# Mutating a nanobody against ZapD

The target is the cell division protein ZapD from Idiomarina: MSEPVPYVIFEYPLQERFRTYLRLEQGFQQIQTPLDGTDQQALPFFNALFGLLELFERFDLKTELNRDLDAQKQFVQQWARHPQVDKDMVALLLERLAQAQDQLTEGAISIRTLKDEPFLAGMKQRFSQPGCQALFDLPQLQTWLSQSSASQLAHQQQWLAQVSSYQQALSQLLSLLRERAPFETVQTKKGFWQESTDPLAILRMRIPTSDSVYPVVSGHRQRFTIRLMSLTQGQSNAYSHDLEFQLARCYEQ

The starting binder is a 124-residue nanobody: DVQLVESGGGLVQPGGSLRLSCAASGFTESILAEGWFRQAPGKEREFIGAIFVAEDPSYYAVSEKGRFTISRDNSKNTLYLQMNSLRPEDTAVYYCAAFTMVNGKGGVPFEPYWGQGTLVTVSS

The site is largely helical. The target offers hydrophobic side chains at Trp79, Met89, Leu92 and Leu93, alongside the charged Asp86, Asp88, Arg96, Glu179 and Arg180. The nanobody meets this surface with all three CDR loops and its framework residues Phe37 and Phe47.

Numbering runs sequentially along each chain, without an antibody scheme. All mutations are in the binder, and target residues are always identified as such. Every structure and binding outcome here comes from prediction, and none has been measured.

## Variant 1

Problem: In CDR3, Phe99 rests against target Asp86 and Met89, and Pro109 against target Trp79. Does F99L+P109G compromise predicted recognition of the target?

Solution: Yes, predicted recognition is compromised, and the starting design stays. No reliable binding pose emerges. Removing both rings may cost this interface too much packing, but neither mutation can be blamed alone.

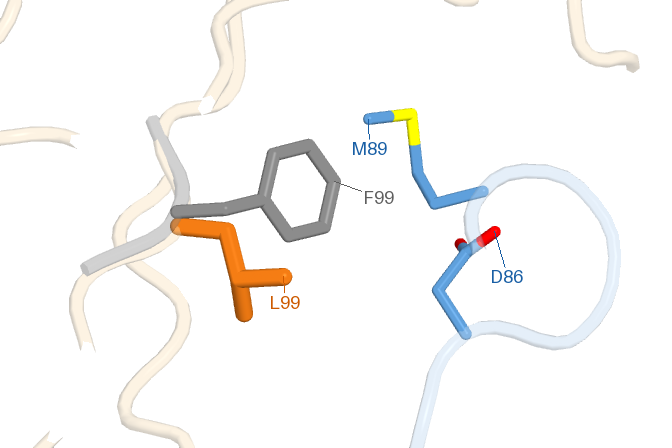
F99L is laid onto the earlier pose near target Asp86 and Met89, with the old side chain gray, the new one orange and target residues blue. In every panel, a dashed line is a polar contact in that particular model; a bond that most other predictions lack is treated as absent in the text.

## Variant 2

Problem: Glu55 in CDR2 forms a salt bridge with target Arg96, while Pro109 touches target Trp79. How does E55R+P109A affect modelled recognition?

Solution: Modelled recognition suffers, and the pair is dropped. The binder cannot be placed with confidence. Arginine at 55 plausibly turns attraction to target Arg96 into repulsion, though Ala109 may also contribute.

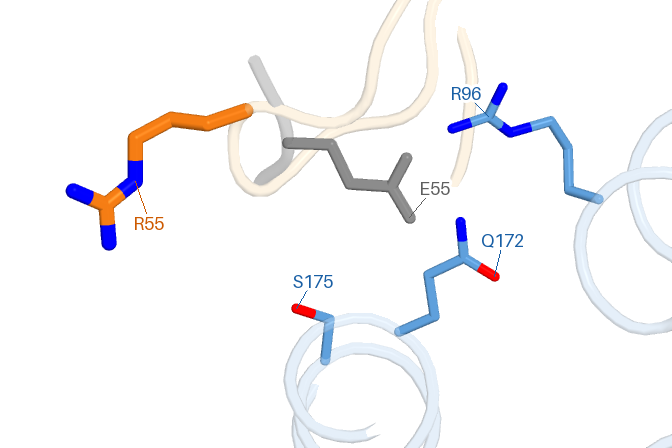
E55R is shown with target Arg96, Gln172 and Ser175.

## Variant 3

Problem: Val108 in CDR3 lies against target His82. Will V108G let the binder engage the target more strongly in the prediction?

Solution: Yes, it is predicted to engage more strongly, and V108G is kept. Gly108 only grazes target Trp79 and His82, so added contact does not explain the gain. Glycine may let the loop bend more comfortably.

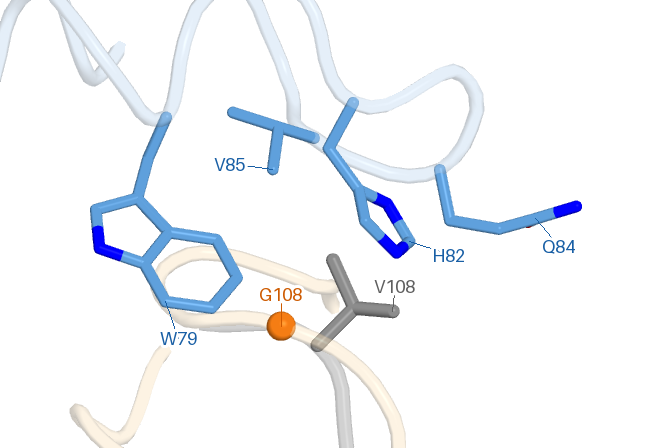
V108G is shown with target Trp79, His82, Gln84 and Val85.

## Variant 4

Problem: Pro109 sits against target Trp79. Does P109M weaken or strengthen the predicted association?

Solution: It weakens the predicted association, so proline stays. No dependable pose is found. A long side chain may be hard to accommodate at this point in the loop.

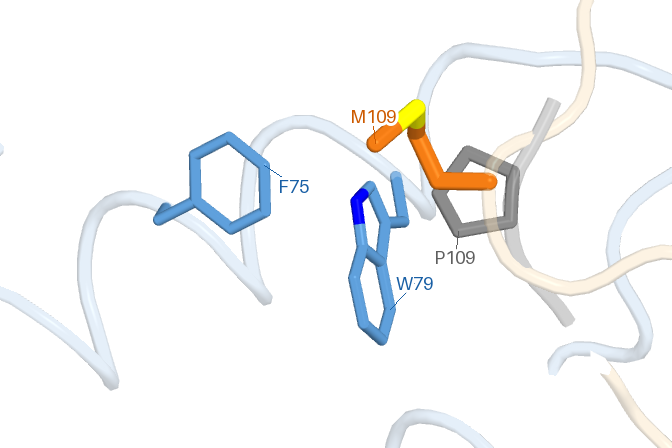
P109M is shown with target Phe75 and Trp79.

## Variant 5

Problem: Ser30 in CDR1 brushes target Glu179, and Pro109 still meets target Trp79. True or false: S30N+P109G would boost predicted affinity.

Solution: True, predicted affinity goes up, and both are carried forward. Asn30 remains in light contact with target Glu179, and Gly109 skims target Trp79 and Val85. The binder shifts, bringing Phe47 onto target Leu92 and restoring the Glu55 salt bridge to target Arg96. Consecutive glycines may permit this adjustment, although their effect is not separated from that of Asn30.

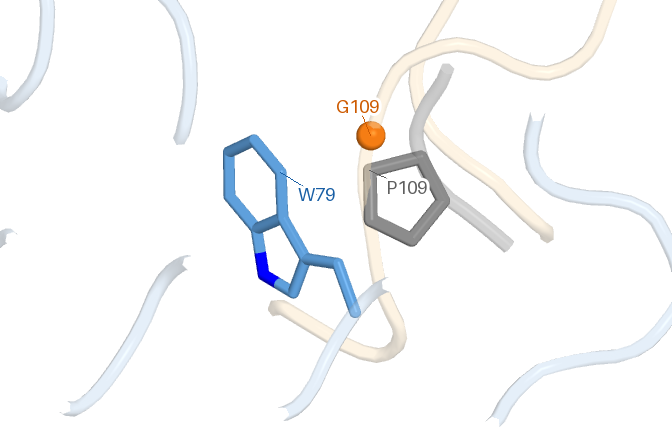
P109G is shown with target Trp79.

## Variant 6

Problem: In CDR3, Val102 touches target His82, and Gly109 skims target Trp79 and Val85. Phe110 nestles among target Trp79, Met89, Val90 and Leu93 and shares a backbone hydrogen bond with target Asp86. Is V102Y+G109R+F110L predicted to outperform the best design so far?

Solution: No, it is predicted to underperform by a wide margin and is discarded. With no trustworthy pose, the cause is uncertain, but the larger residues at 102 and 109 may crowd the loop.

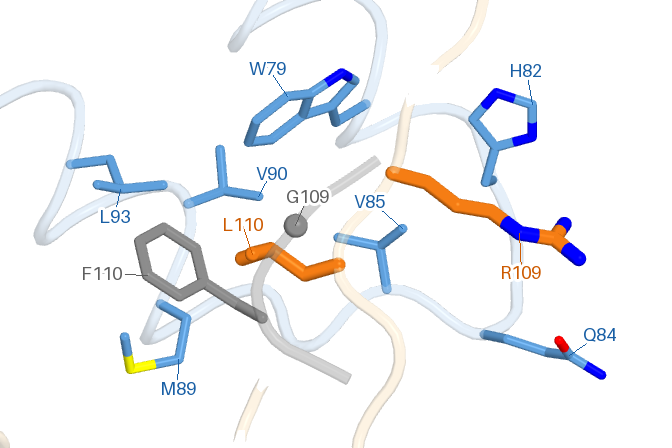
F110L and G109R are shown with target Trp79, His82, Gln84, Val85, Met89, Val90 and Leu93.

## Variant 7

Problem: In CDR3, Asn103 and Gly107 lack steady target contacts, and Pro112 just reaches target Gln84. Does N103P+G107R+P112T compromise predicted recognition?

Solution: No, predicted recognition improves, and all three are kept. In a shifted pose, Pro103 meets target Pro182. Arg107 makes a backbone hydrogen bond to target Arg180, lies against target Tyr251 and forms a salt bridge with target Asp198. Thr112 touches target Val85 and hydrogen-bonds to the backbones of target Gln84 and Asp86. Unlike proline, threonine offers a backbone NH and a hydroxyl, which probably suit this target loop, but any of the three could drive the gain.

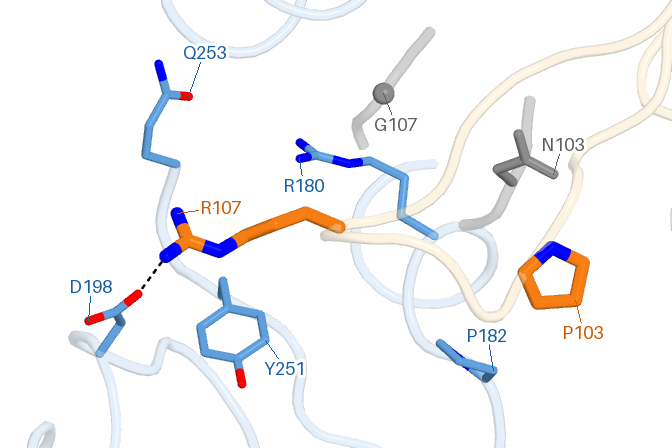
G107R and N103P are shown with target Arg180, Pro182, Asp198, Tyr251 and Gln253, the old binder laid onto the new pose.

## Variant 8

Problem: Leu32 in CDR1 leans on target Glu179. What does L32G do to modelled recognition?

Solution: Modelled recognition suffers badly, so leucine stays. No convincing pose remains. Glycine removes the contacting side chain and may also loosen CDR1.

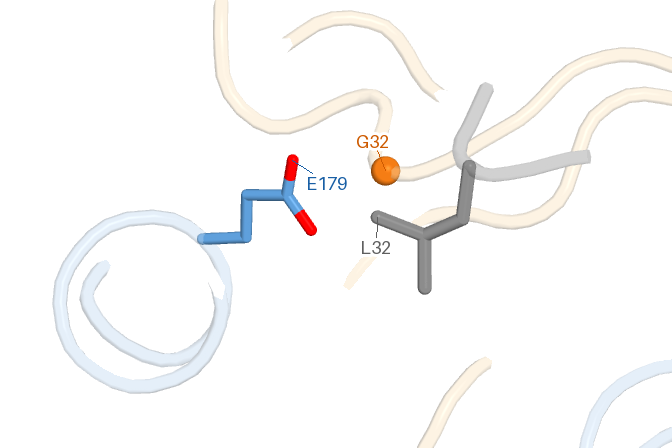
L32G is shown with target Glu179.

## Variant 9

Problem: Ala33 in CDR1 makes no consistent target contact. Is A33I expected to make the binder engage more strongly?

Solution: Yes, stronger engagement is expected, and A33I is adopted. Ile33 reaches target Met89, Leu92 and Leu93. Its branched side chain probably covers a hydrophobic helical surface that alanine is too short to reach.

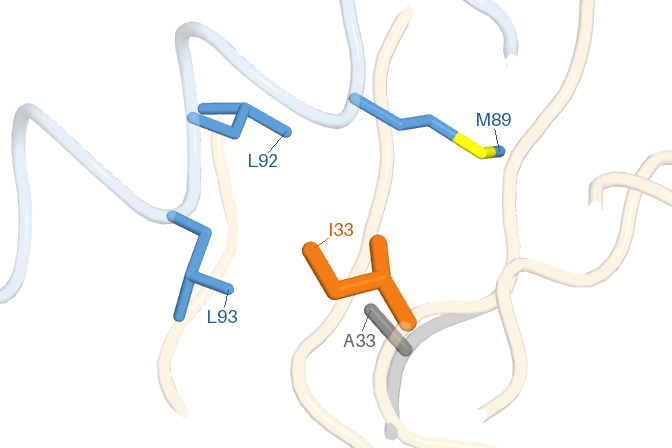
A33I is shown with target Met89, Leu92 and Leu93.

## Variant 10

Problem: Gly109 now lightly touches target Phe75 and Trp79. Does G109Y weaken or strengthen the computed association?

Solution: It weakens the computed association, and glycine stays. Tyr109 meets target His82 and Leu32 gains packing, but Ile33 loses target Leu92 and Phe99 loses target Val90. As with methionine earlier, bulk at 109 seems to disturb the fit.

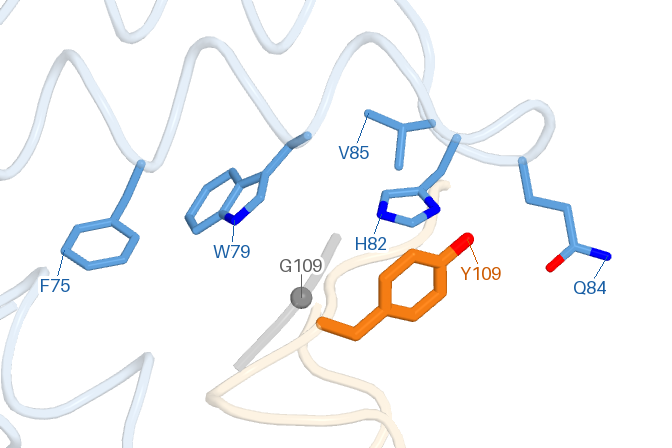
G109Y is shown with target Phe75, Trp79, His82, Gln84 and Val85.

## Variant 11

Problem: Phe52 in CDR2 covers target Leu92, Leu93 and Arg96, the last also paired with Glu55. Phe99 contacts target Val85, Met89 and Val90, while Phe110 contacts target Phe75, Val76, Trp79 and Leu93. True or false: F52L+E55K+F99Y+F110M would boost predicted affinity.

Solution: False; predicted affinity falls sharply, and none is kept. The pose moves, Leu52 has no steady contact, and Lys55 merely brushes target Glu179. Tyr99 hydrogen-bonds to the backbone of target Asp86, and Met110 touches target Trp79 and Val85. Losing CDR2's packing and salt bridge is a plausible cause, though not an isolated one.

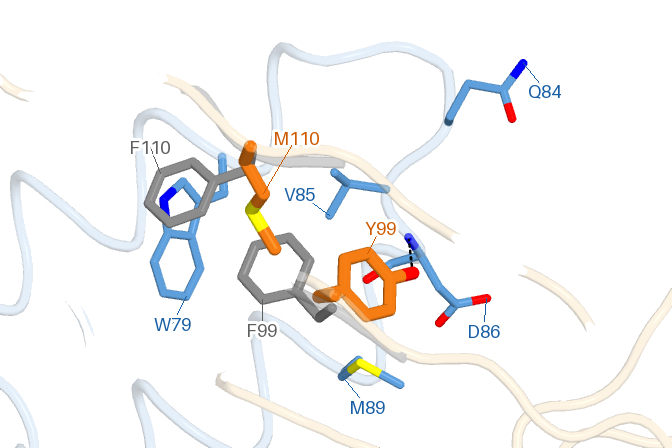
F110M and F99Y are shown with target Trp79, Gln84, Val85, Asp86 and Met89, the old binder laid onto the new pose.

## Variant 12

Problem: In CDR2, Ala50 grazes target Leu92 and Tyr59 rests on target Arg96. Phe99 contacts target Val85, Met89 and Val90, and Thr112 bonds to the backbones of target Gln84 and Asp86. Is A50Y+Y59W+F99Y+T112Y predicted to outperform the best design so far?

Solution: No, it is predicted to bind far less well and is set aside. In an altered pose, Tyr50 and Trp59 both reach target Leu93, but Tyr99 lacks the contact with target Val90, and Tyr112 touches target Gln84 without threonine's hydrogen bonds. The combined bulk may displace the binder.

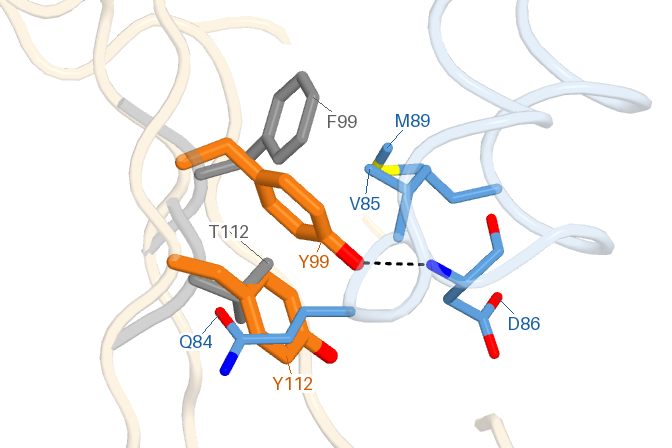
F99Y and T112Y are shown with target Gln84, Val85, Asp86 and Met89, the old binder laid onto the new pose.

## Variant 13

Problem: Ile33 contacts target Met89, Leu92 and Leu93, and Ala98 in CDR3 brushes target Met89. Does I33W+A98K compromise predicted recognition?

Solution: Yes, predicted recognition is compromised, and both are dropped. Trp33 retains only target Met89, and Lys98 finds no steady partner. The binder moves, gaining polar contacts through CDR1 but losing Arg107's bond to target Arg180. Tryptophan may be too large here, or lysine may unsettle the base of CDR3.

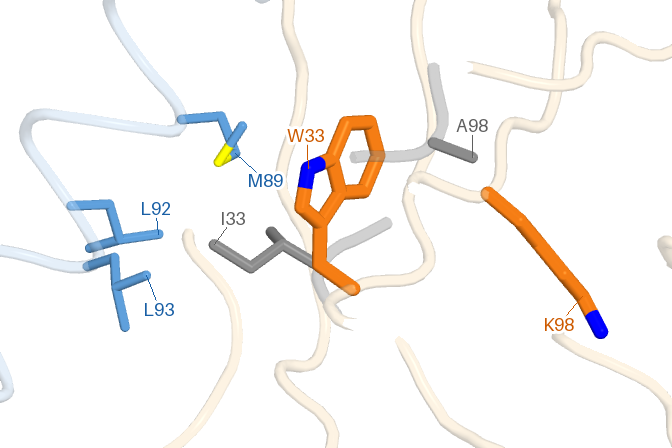
I33W and A98K are shown with target Met89, Leu92 and Leu93.

## Variant 14

Problem: Thr112 touches target Val85 and hydrogen-bonds to the backbones of target Gln84 and Asp86. Will T112K give stronger modelled engagement?

Solution: No, modelled engagement is much weaker, and threonine stays. Lys112 forms salt bridges with target Asp86 and Asp88, but the backbone bonds disappear and the pose shifts. Matching charges apparently cannot replace threonine's close fit to this loop.

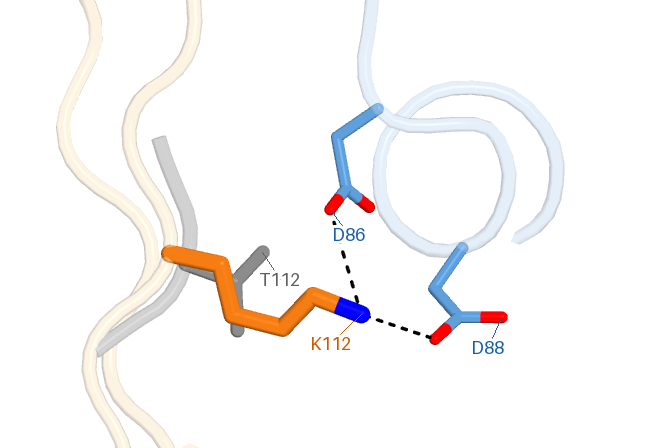
T112K is shown with target Asp86 and Asp88, the old binder laid onto the new pose.

## Variant 15

Problem: Glu34 in CDR1 grazes target Met89. Phe99 contacts target Val85, Met89 and Val90, and Phe110 contacts target Phe75, Val76, Trp79 and Leu93. Does E34M+F99L+F110L weaken or strengthen the predicted association?

Solution: It strengthens the predicted association, and all three are carried forward. Met34 still only grazes target Met89, Leu99 rests against it, and Leu110 keeps target Phe75, Val76 and Trp79. Ala97 gains target Met89, and Met101 gains target Phe75. Smaller hydrophobic residues may seat better, and removing a charge near target Met89 may help. Both leucines appeared earlier in losing variants, so context matters.

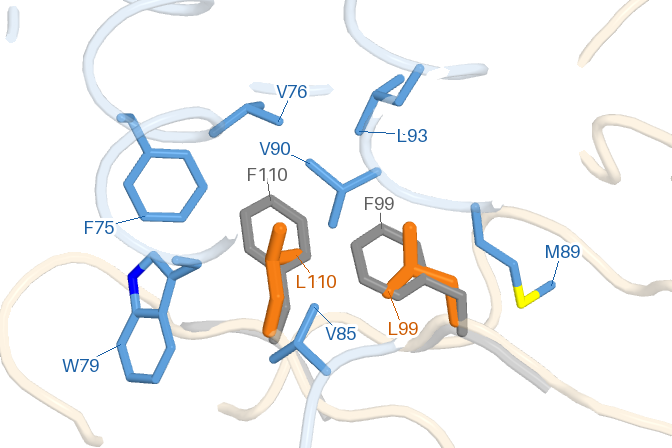
F110L and F99L are shown with target Phe75, Val76, Trp79, Val85, Met89, Val90 and Leu93.

## Variant 16

Problem: Leu110 sits against target Phe75, Val76 and Trp79. True or false: the reversion L110F would boost predicted affinity.

Solution: False; predicted affinity goes down, and leucine stays. Phe110 additionally reaches target Val85 and Leu93, yet Met101 loses target Phe75. This single mutation shows that leucine is preferred in this design, perhaps because the ring crowds its neighbours.

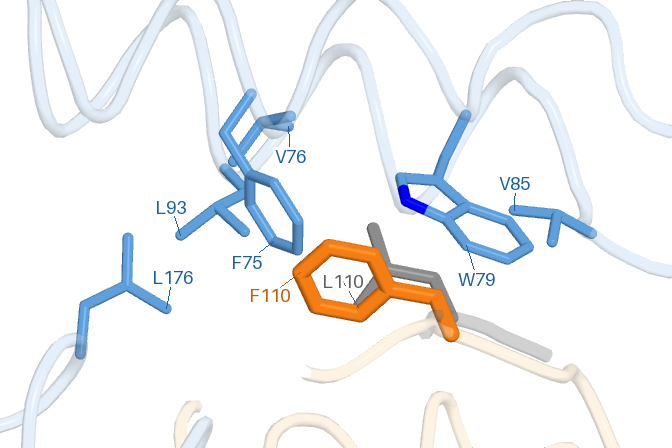
L110F is shown with target Phe75, Val76, Trp79, Val85, Leu93 and Leu176.

## Variant 17

Problem: Glu29 in CDR1 brushes target Glu179, and Ala54 in CDR2 brushes target Ser175. Glu55 pairs with target Arg96, and Met101 in CDR3 contacts target Phe75, Glu179 and Arg180. Is E29V+A54S+E55D+M101A predicted to outperform the best design so far?

Solution: Yes, it is predicted to bind better, and all four are kept. Val29 and Ser54 make only light contacts, Asp55 preserves the salt bridge, and Ala101 retains target Arg180. Asn30 gains hydrogen bonds to the backbones of target Glu179 and Ala181, although Arg107 loses its salt bridge. Less negative charge and bulk near target Glu179 may let CDR1 settle closer, but no single mutation can take the credit.

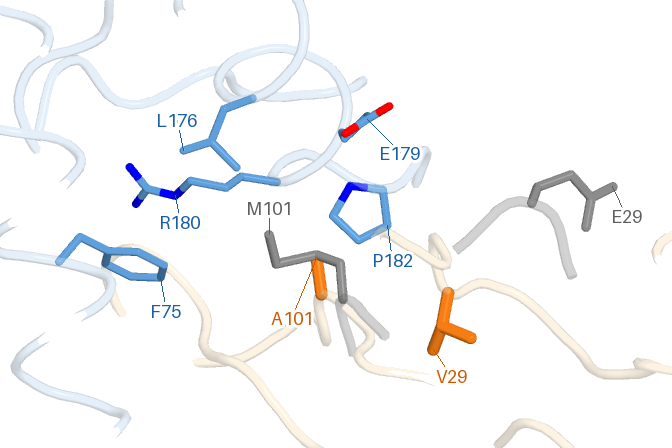
M101A and E29V are shown with target Phe75, Leu176, Glu179, Arg180 and Pro182.

## What the target wants

Variant 17 is the best design overall, with a confidently modelled interface and far better predicted binding than the start: DVQLVESGGGLVQPGGSLRLSCAASGFTVNILIMGWFRQAPGKEREFIGAIFVSDDPSYYAVSEKGRFTISRDNSKNTLYLQMNSLRPEDTAVYYCAALTAVPGKGRGGLETYWGQGTLVTVSS

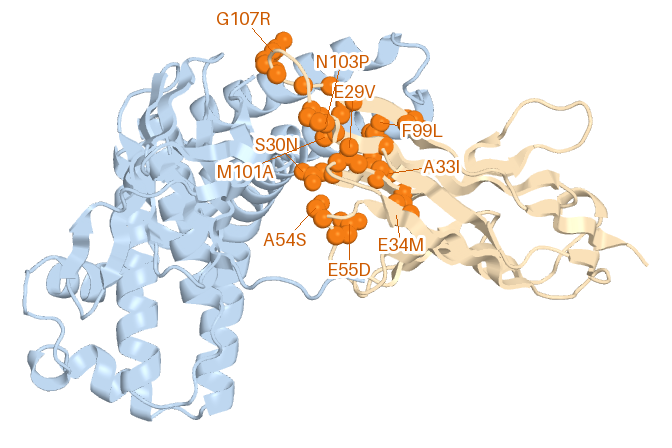
The whole final complex is shown with the target pale blue, the binder pale orange and side chains that differ from the start as orange spheres.

The predictions favor hydrophobic cover for target Met89, Leu92 and Leu93, supplied by the aromatic Phe37, Phe47 and Phe52 and the aliphatic Ile33 and Leu99. They prefer leucine to phenylalanine at 110, against target Phe75 and Trp79, and leucine to glycine at 32, against target Glu179.

Around this core, the favored designs carry an acidic residue at 55 for target Arg96, and use Asn30, Arg107 and Thr112 for hydrogen bonds. Glycines at 108 and 109 appear to help CDR3 fit.

The predictions argue against bulk at 109, stripping the side chain from 32, and trading Thr112's hydrogen bonds for salt bridges. A positive charge at 55, tryptophan at 33 and tyrosine at 99 also look unpromising, though each appears only alongside other mutations.